Building an Antibody Fv Against a Barstar-Domain Protein

The target is a barstar (barnase inhibitor) domain-containing protein from Hymenobacter. Barstar itself is the well-known inhibitor of the ribonuclease barnase.

Target: MALDVYWKNYQTASKLGSIEIDTPLENLLYDFGQQVGFPVDPYGSTRLYPTQWERLIVMADSSGFPTQQLRHIQAAIPADQPQGILILEGD

The binder is an antibody Fv, with heavy chain (HC) and light chain (LC) variable domains. Residues are numbered sequentially along each chain.

Starting binder, HC then LC: VH: EVQLQESGPSLVKPSQTLSLTCSVTGDSITRDYWSWIRKFPGNKLEYMGYIGYDGGTGYHPSLKSRISITRDTSKNQHYLQLSSVTTEDTATYYCANLYLGYWGEGTLVTVSA VL: DIVLTQSPATLSVTPGDSVSLSCRASQSVDEFLHWYQQKSHESPRLLIKYATRLHSGIPSRFSGSGSGTDFTLSINSVETEDFGMYFCQQDRVGPYTFGGGTKLEIK

The structures here are predicted, and each verdict on binding is computed from how the interface looks in them; nothing was measured.

The starting site is a patchwork of charge and grease. Target strands supply K8, R47, I85, I87 and E89, while loops add Y10, Y49 and Q83. HC D27 and D32, both in CDR-H1, form salt bridges with target R47. On the light chain, K49 pairs with target E89, R53 with target D4 and D91, and D91 with target K8. Aromatic side chains from both chains fill in between. Each design below changes the current template, which is replaced only when a design is predicted to beat it.

Design 1 carries LC Y96T, in CDR-L3. It is predicted to bind about as tightly as the template, which stays as it was. Y96 packs on target K8 and Y10 and hydrogen-bonds to the backbone of N9. The smaller T96 holds no steady contact with the target. The rest of the interface apparently absorbs that loss.

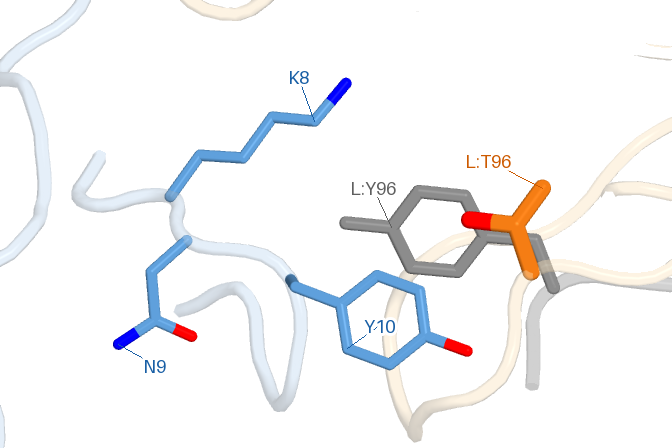
LC Y96T beside target K8, N9 and Y10, with the old side chain in gray, the new one in orange and the target in blue. These views use one predicted model apiece and draw its polar contacts as dashes; the text goes by what most predictions agree on, which may be fewer bonds.

Design 2 carries HC D27M, in CDR-H1. The mutation seems not to matter for predicted binding, and the template is kept. D27 forms a salt bridge with target R47; uncharged M27 cannot, and it finds no steady contact instead. HC D32 also pairs with R47 in the template, which may be why losing one partner costs so little.

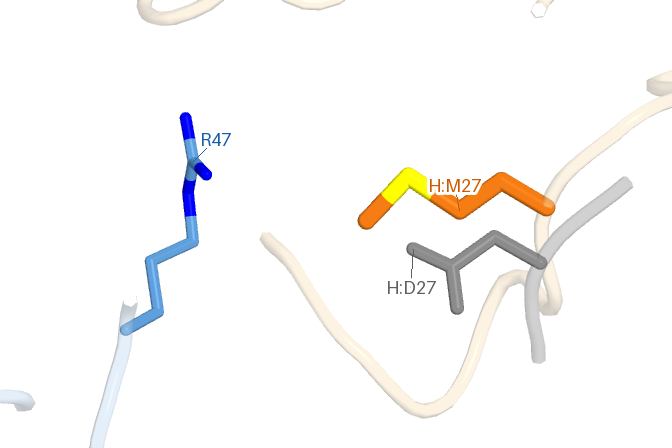
HC D27M and target R47.

Design 3 carries LC R92Y + P95L, both in CDR-L3. Together they make for a much worse binder by prediction, so the template stands. R92 hydrogen-bonds to target A13 through both its backbone and its side chain, while P95 only grazes Y10. With the pair in place, the model can no longer dock the binder with confidence, leaving no new contacts to read. Nothing here separates the two mutations.

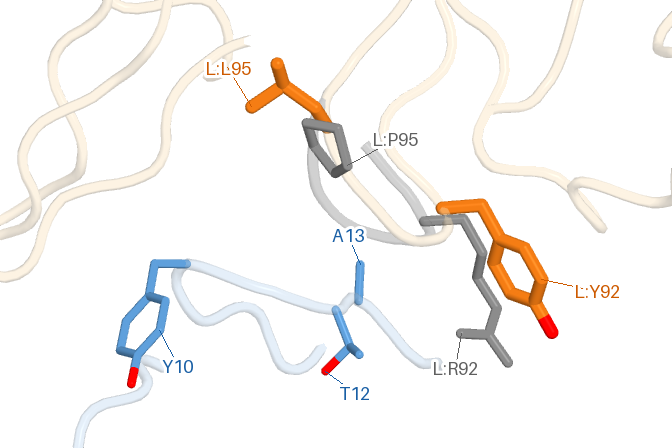
LC R92Y + P95L near target Y10, T12 and A13.

Design 4 carries HC D32G + LC E31S, one in CDR-H1 and one in CDR-L1. Our model suggests that the pair severely hinders recognition of the target, and the template is unchanged. D32 packs on target R47 and forms a salt bridge with it, which glycine, lacking a side chain, cannot do. E31 packs on target Y6 and hydrogen-bonds to it. The predicted pose is again too uncertain to interpret, and the blame cannot be divided.

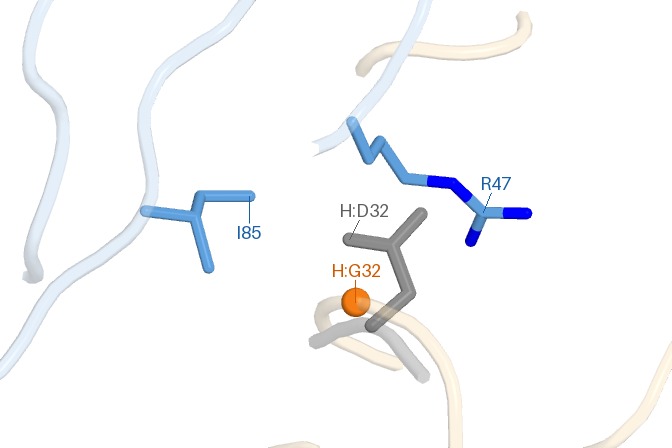
HC D32G with target R47 and I85.

Design 5 carries LC E31Q alone. The model says it greatly weakens the interface with the target, and the template remains. Glutamine is close to glutamate in size and still polar, but it has no negative charge. That points to the charge as the feature that matters, although the template's contacts at this position, a hydrogen bond and packing with target Y6, do not show why. No trustworthy pose emerges for the mutant.

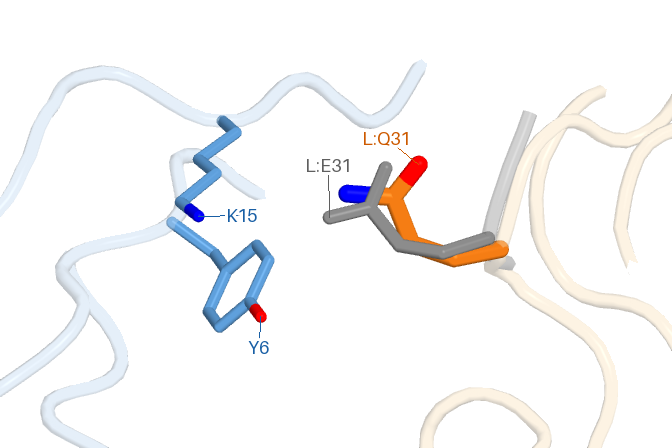
LC E31Q with target Y6 and K15.

Design 6 carries HC D27N + LC R53Y, in CDR-H1 and CDR-L2. It is likely a looser binder than the template, by prediction, and is not carried forward. N27 loses the salt bridge with target R47, as M27 did in design 2 without a predicted penalty. R53 forms salt bridges with target D4 and D91, packs on E89 and hydrogen-bonds to the backbone of G90. Y53 keeps a hydrogen bond to D4 and packs on E89 and D91, but cannot offer positive charge to this acidic corner. That loss is the likelier cause, though the pair leaves it unproven.

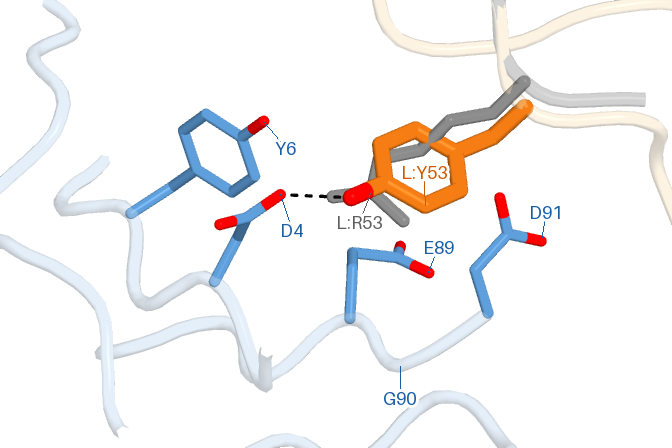
LC R53Y among target D4, Y6, E89, G90 and D91.

Design 7 carries HC Y33F + LC R92K, in CDR-H1 and CDR-L3. The pair seems to help predicted binding, and both mutations enter the template. Y33 hydrogen-bonds to the backbone of target Q83 and packs on I85; F33 gives up the hydrogen bond and packs on N9 and I85. K92 keeps both of the hydrogen bonds R92 made with target A13. These contacts do not explain the gain, and neither mutation can claim it alone.

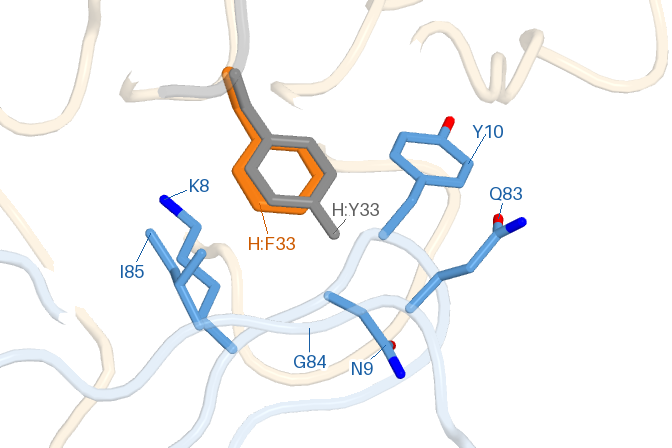
HC Y33F with target K8, N9, Y10, Q83, G84 and I85.

Design 8 carries LC Y50N, in CDR-L2. Against the target, it makes for a worse binder by prediction, and the template holds. Y50 packs on target Y6 and E89. N50 only brushes Y6. Asparagine is smaller and has no aromatic ring, so it probably leaves part of this surface uncovered.

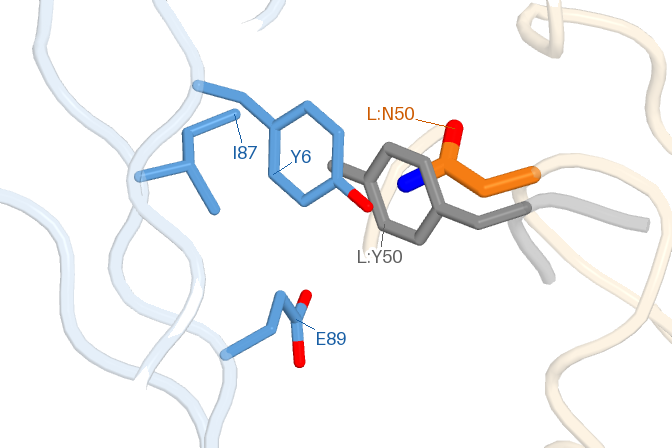
LC Y50N with target Y6, I87 and E89.

Design 9 carries LC E31I, returning to CDR-L1. Our model suggests that it severely hinders recognition of the target, so the template is kept. Isoleucine removes both the charge and the polarity of E31, and with them the hydrogen bond to target Y6. As with the glutamine of design 5, no reliable pose results. Both results fit a need for negative charge here, but the contacts still do not reveal its role.

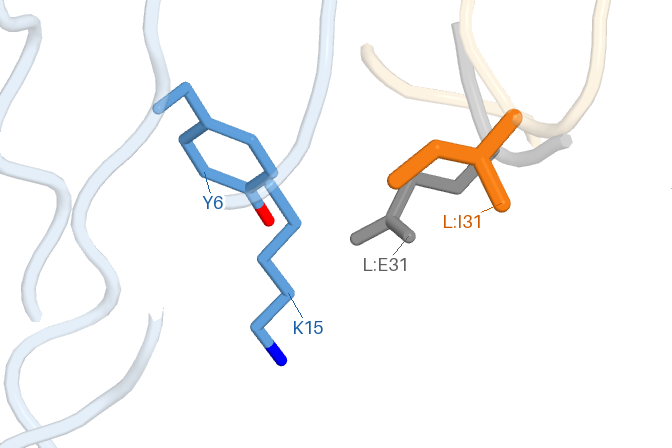
LC E31I with target Y6 and K15.

Design 10 carries HC Y99F, in CDR-H3. The model says it strengthens the interface with the target, and F99 joins the template. Y99 packs on target R47 and I87. F99 instead packs on K8, Y10, I85 and I87, and its wholly nonpolar ring probably suits the two isoleucines better. Elsewhere, HC S35 gains a hydrogen bond to target Y10 and LC K49 gains one to S45, while LC Y96 loses its hydrogen bond to the backbone of N9.

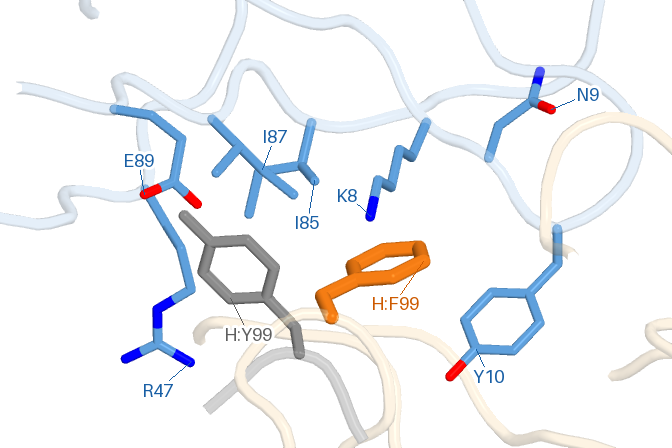
HC Y99F with target K8, N9, Y10, R47, I85, I87 and E89.

Design 11 carries LC H34K, in CDR-L1. It is predicted to be on par with the template, which does not change. H34 only touches the edge of target K8, and K34 brings a second positive charge close to that lysine. Nearby, LC Y50 trades its hydrogen bond to K8 for one to E89, and LC R53 stops packing on E89. These small shifts may roughly cancel.

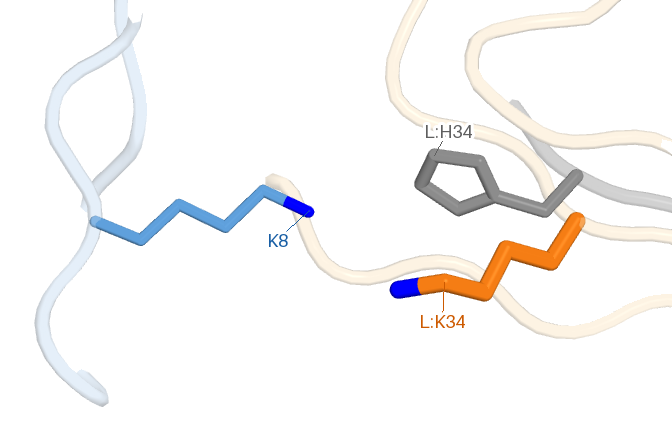
LC H34K with target K8.

Design 12 carries HC L100F, in CDR-H3. The mutation seems to help predicted binding, and it is carried forward. L100 packs on target R47 alone. F100 packs on S45, T46, R47 and I87, probably because its larger, flat ring covers more of the strand surface. HC S35 also comes to pack on target Y10, and the HC R31 backbone gains a hydrogen bond to R47, while the HC T30 backbone loses one to Y49.

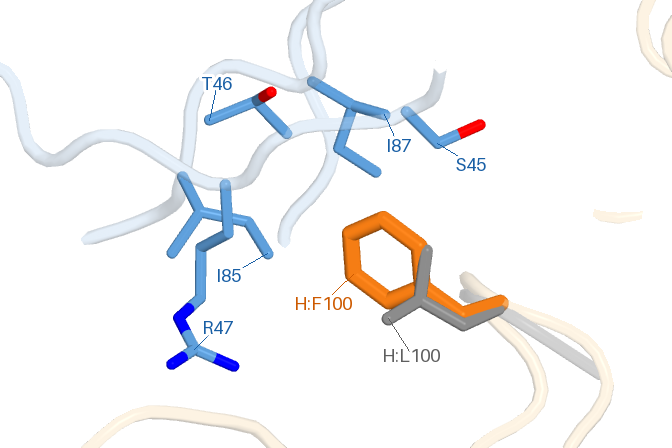
HC L100F with target S45, T46, R47, I85 and I87.

Design 13 carries LC F32W, in CDR-L1. It makes for a far worse binder by prediction, leaving the template in place. The site itself looks unchanged: F32 and W32 both pack on target Y6, K8, A13 and S14. The losses appear across the interface, where HC F33, S35 and F99 all stop packing on target Y10. The bulkier tryptophan may shift how the binder sits.

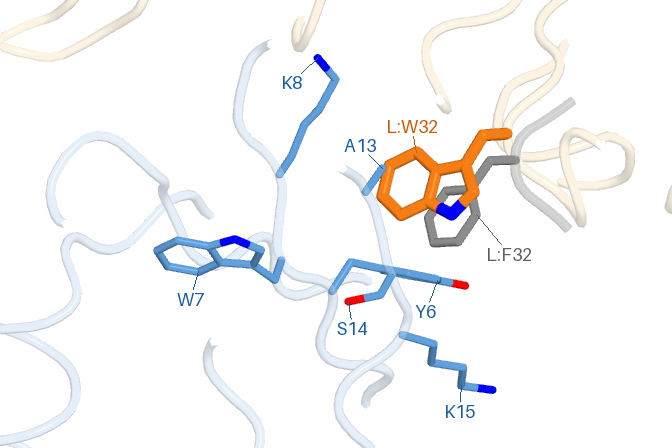
LC F32W with target Y6, W7, K8, A13, S14 and K15.

Design 14 carries LC R53H, in CDR-L2. Our model suggests that it hinders recognition of the target, and the template stays. R53 has salt bridges with target D4 and D91, packing on E89 and a hydrogen bond to the backbone of G90. H53 merely skims D4 and Y6. Histidine is shorter and only weakly basic, so it probably answers this acidic corner poorly. Here the position is tested alone, which strengthens the suspicion raised by design 6.

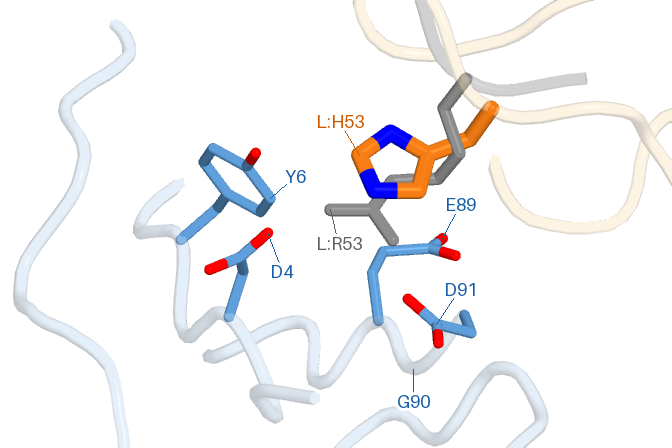
LC R53H with target D4, Y6, E89, G90 and D91.

Design 15 carries HC F33L, in CDR-H1. The model says it drastically weakens the interface with the target, so F33 remains. In the current template F33 packs on target N9, Y10 and G84; L33 has no steady contact. HC S35 and F99 also let go of Y10, and F100 leaves S45. Leucine is greasy but has no aromatic ring, which suggests that hydrophobicity alone is not enough here.

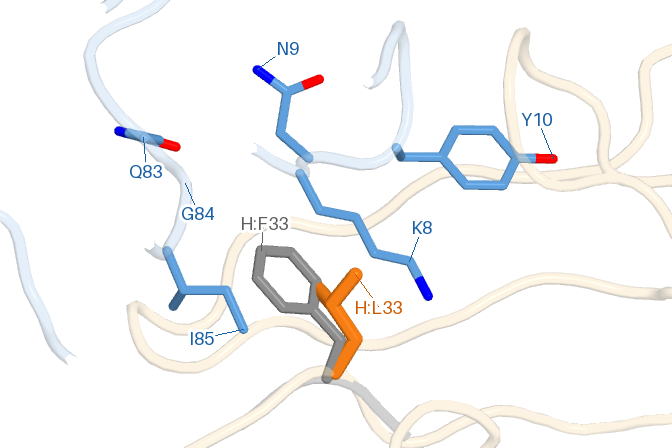
HC F33L with target K8, N9, Y10, Q83, G84 and I85.

Design 16 carries HC R31Y, in CDR-H1. It is likely on par with the template in predicted binding, and the template is retained. The backbone of R31 hydrogen-bonds to target R47 and Y49, but its side chain places positive charge near R47. Y31 removes that like charge and packs on both residues, without the backbone hydrogen bonds. The exchange looks about even.

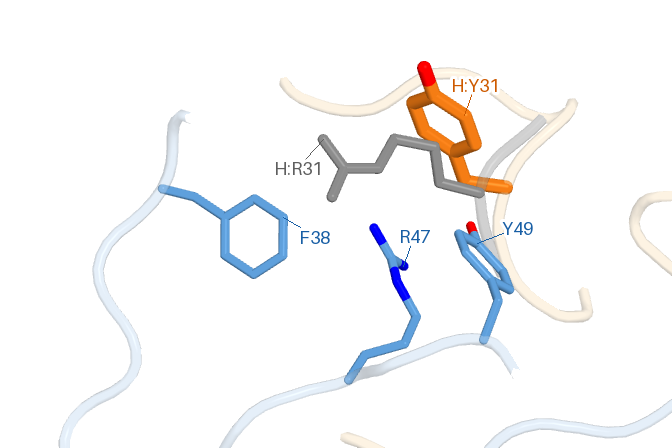
HC R31Y with target F38, R47 and Y49.

Design 17 carries HC F33Y + LC V93I, in CDR-H1 and CDR-L3. The pair seems not to matter for predicted binding, and neither mutation is adopted. Y33 packs on target N9, Y10 and G84, just as F33 does, and I93 grazes Q11 as lightly as V93. Since both rings make the same contacts, an aromatic side chain at 33 may matter more than its hydroxyl.

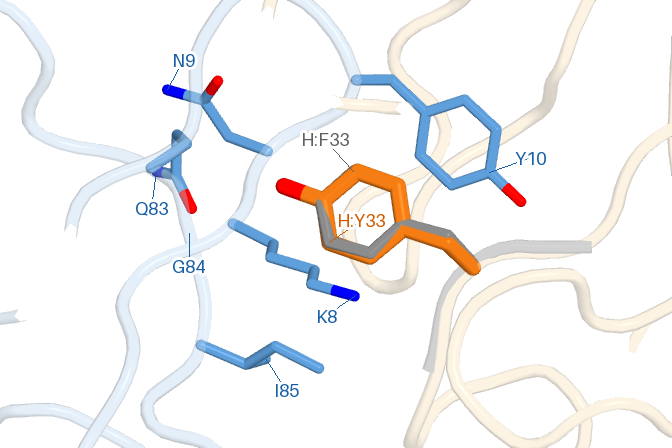
HC F33Y with target K8, N9, Y10, Q83, G84 and I85.

Design 18 carries HC F100H, in CDR-H3. Against the target, it makes for a worse binder by prediction, and F100 stays. F100 packs on target S45, T46, R47 and I87, while H100 packs on R47 alone. Histidine's smaller, more polar ring is probably a poorer match for this surface. HC S35 also stops packing on Y10, and HC Y53 on I85.

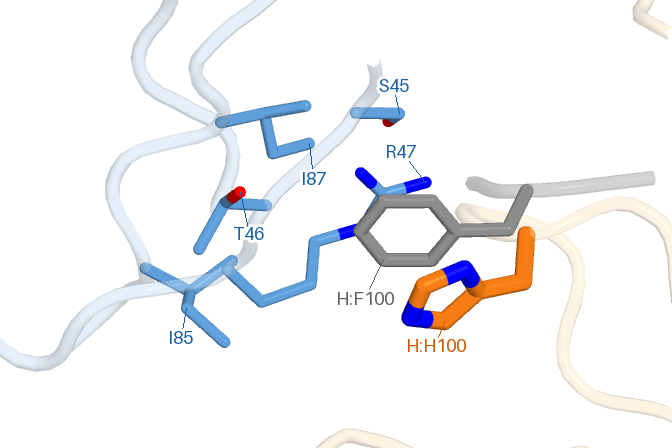
HC F100H with target S45, T46, R47, I85 and I87.

The best design overall is therefore the template from design 12, which carries HC Y33F + Y99F + L100F and LC R92K. It is predicted to bind far better than the starting Fv, with a confidently modelled interface.

Final binder, HC then LC: VH: EVQLQESGPSLVKPSQTLSLTCSVTGDSITRDFWSWIRKFPGNKLEYMGYIGYDGGTGYHPSLKSRISITRDTSKNQHYLQLSSVTTEDTATYYCANLFFGYWGEGTLVTVSA VL: DIVLTQSPATLSVTPGDSVSLSCRASQSVDEFLHWYQQKSHESPRLLIKYATRLHSGIPSRFSGSGSGTDFTLSINSVETEDFGMYFCQQDKVGPYTFGGGTKLEIK

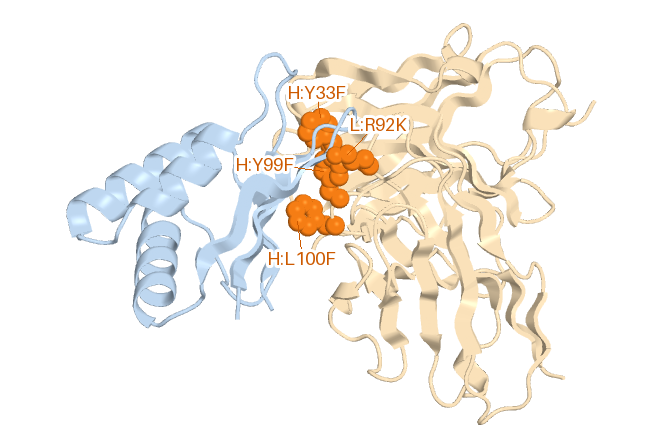
The whole final complex, with the target in pale blue, the binder in pale orange and the side chains that differ from the start as orange spheres.

What does this target want from a binder? The predictions favor aromatic rings from the heavy chain over target Y10, I85, I87 and the strand around R47. Phenylalanine is preferred to tyrosine at HC 99, and to leucine or histidine at HC 100. At HC 33, phenylalanine and tyrosine look similar, though tyrosine was retested only alongside another mutation; leucine is one to avoid.

The light chain needs its charges in the right places. At LC 31 keep glutamate, since even glutamine is predicted to fail badly, for reasons the contacts leave open. At LC 53 keep arginine to face target D4 and D91; histidine falls short, and tyrosine did so in a pair. LC 50 favors tyrosine over asparagine, and LC 32 favors phenylalanine over the bulkier tryptophan.

Some advice must stay tentative. HC D32 faces target R47 and is sensibly kept, but its loss was tested only together with a change at LC 31. Lysine at LC 92 preserves the hydrogen bonds to target A13 and belongs to a favorable pair, while tyrosine there was tried only with P95L. Single changes at HC 27, HC 31, LC 34 and LC 96 left predicted binding about level, so those positions look like the freer ones to vary.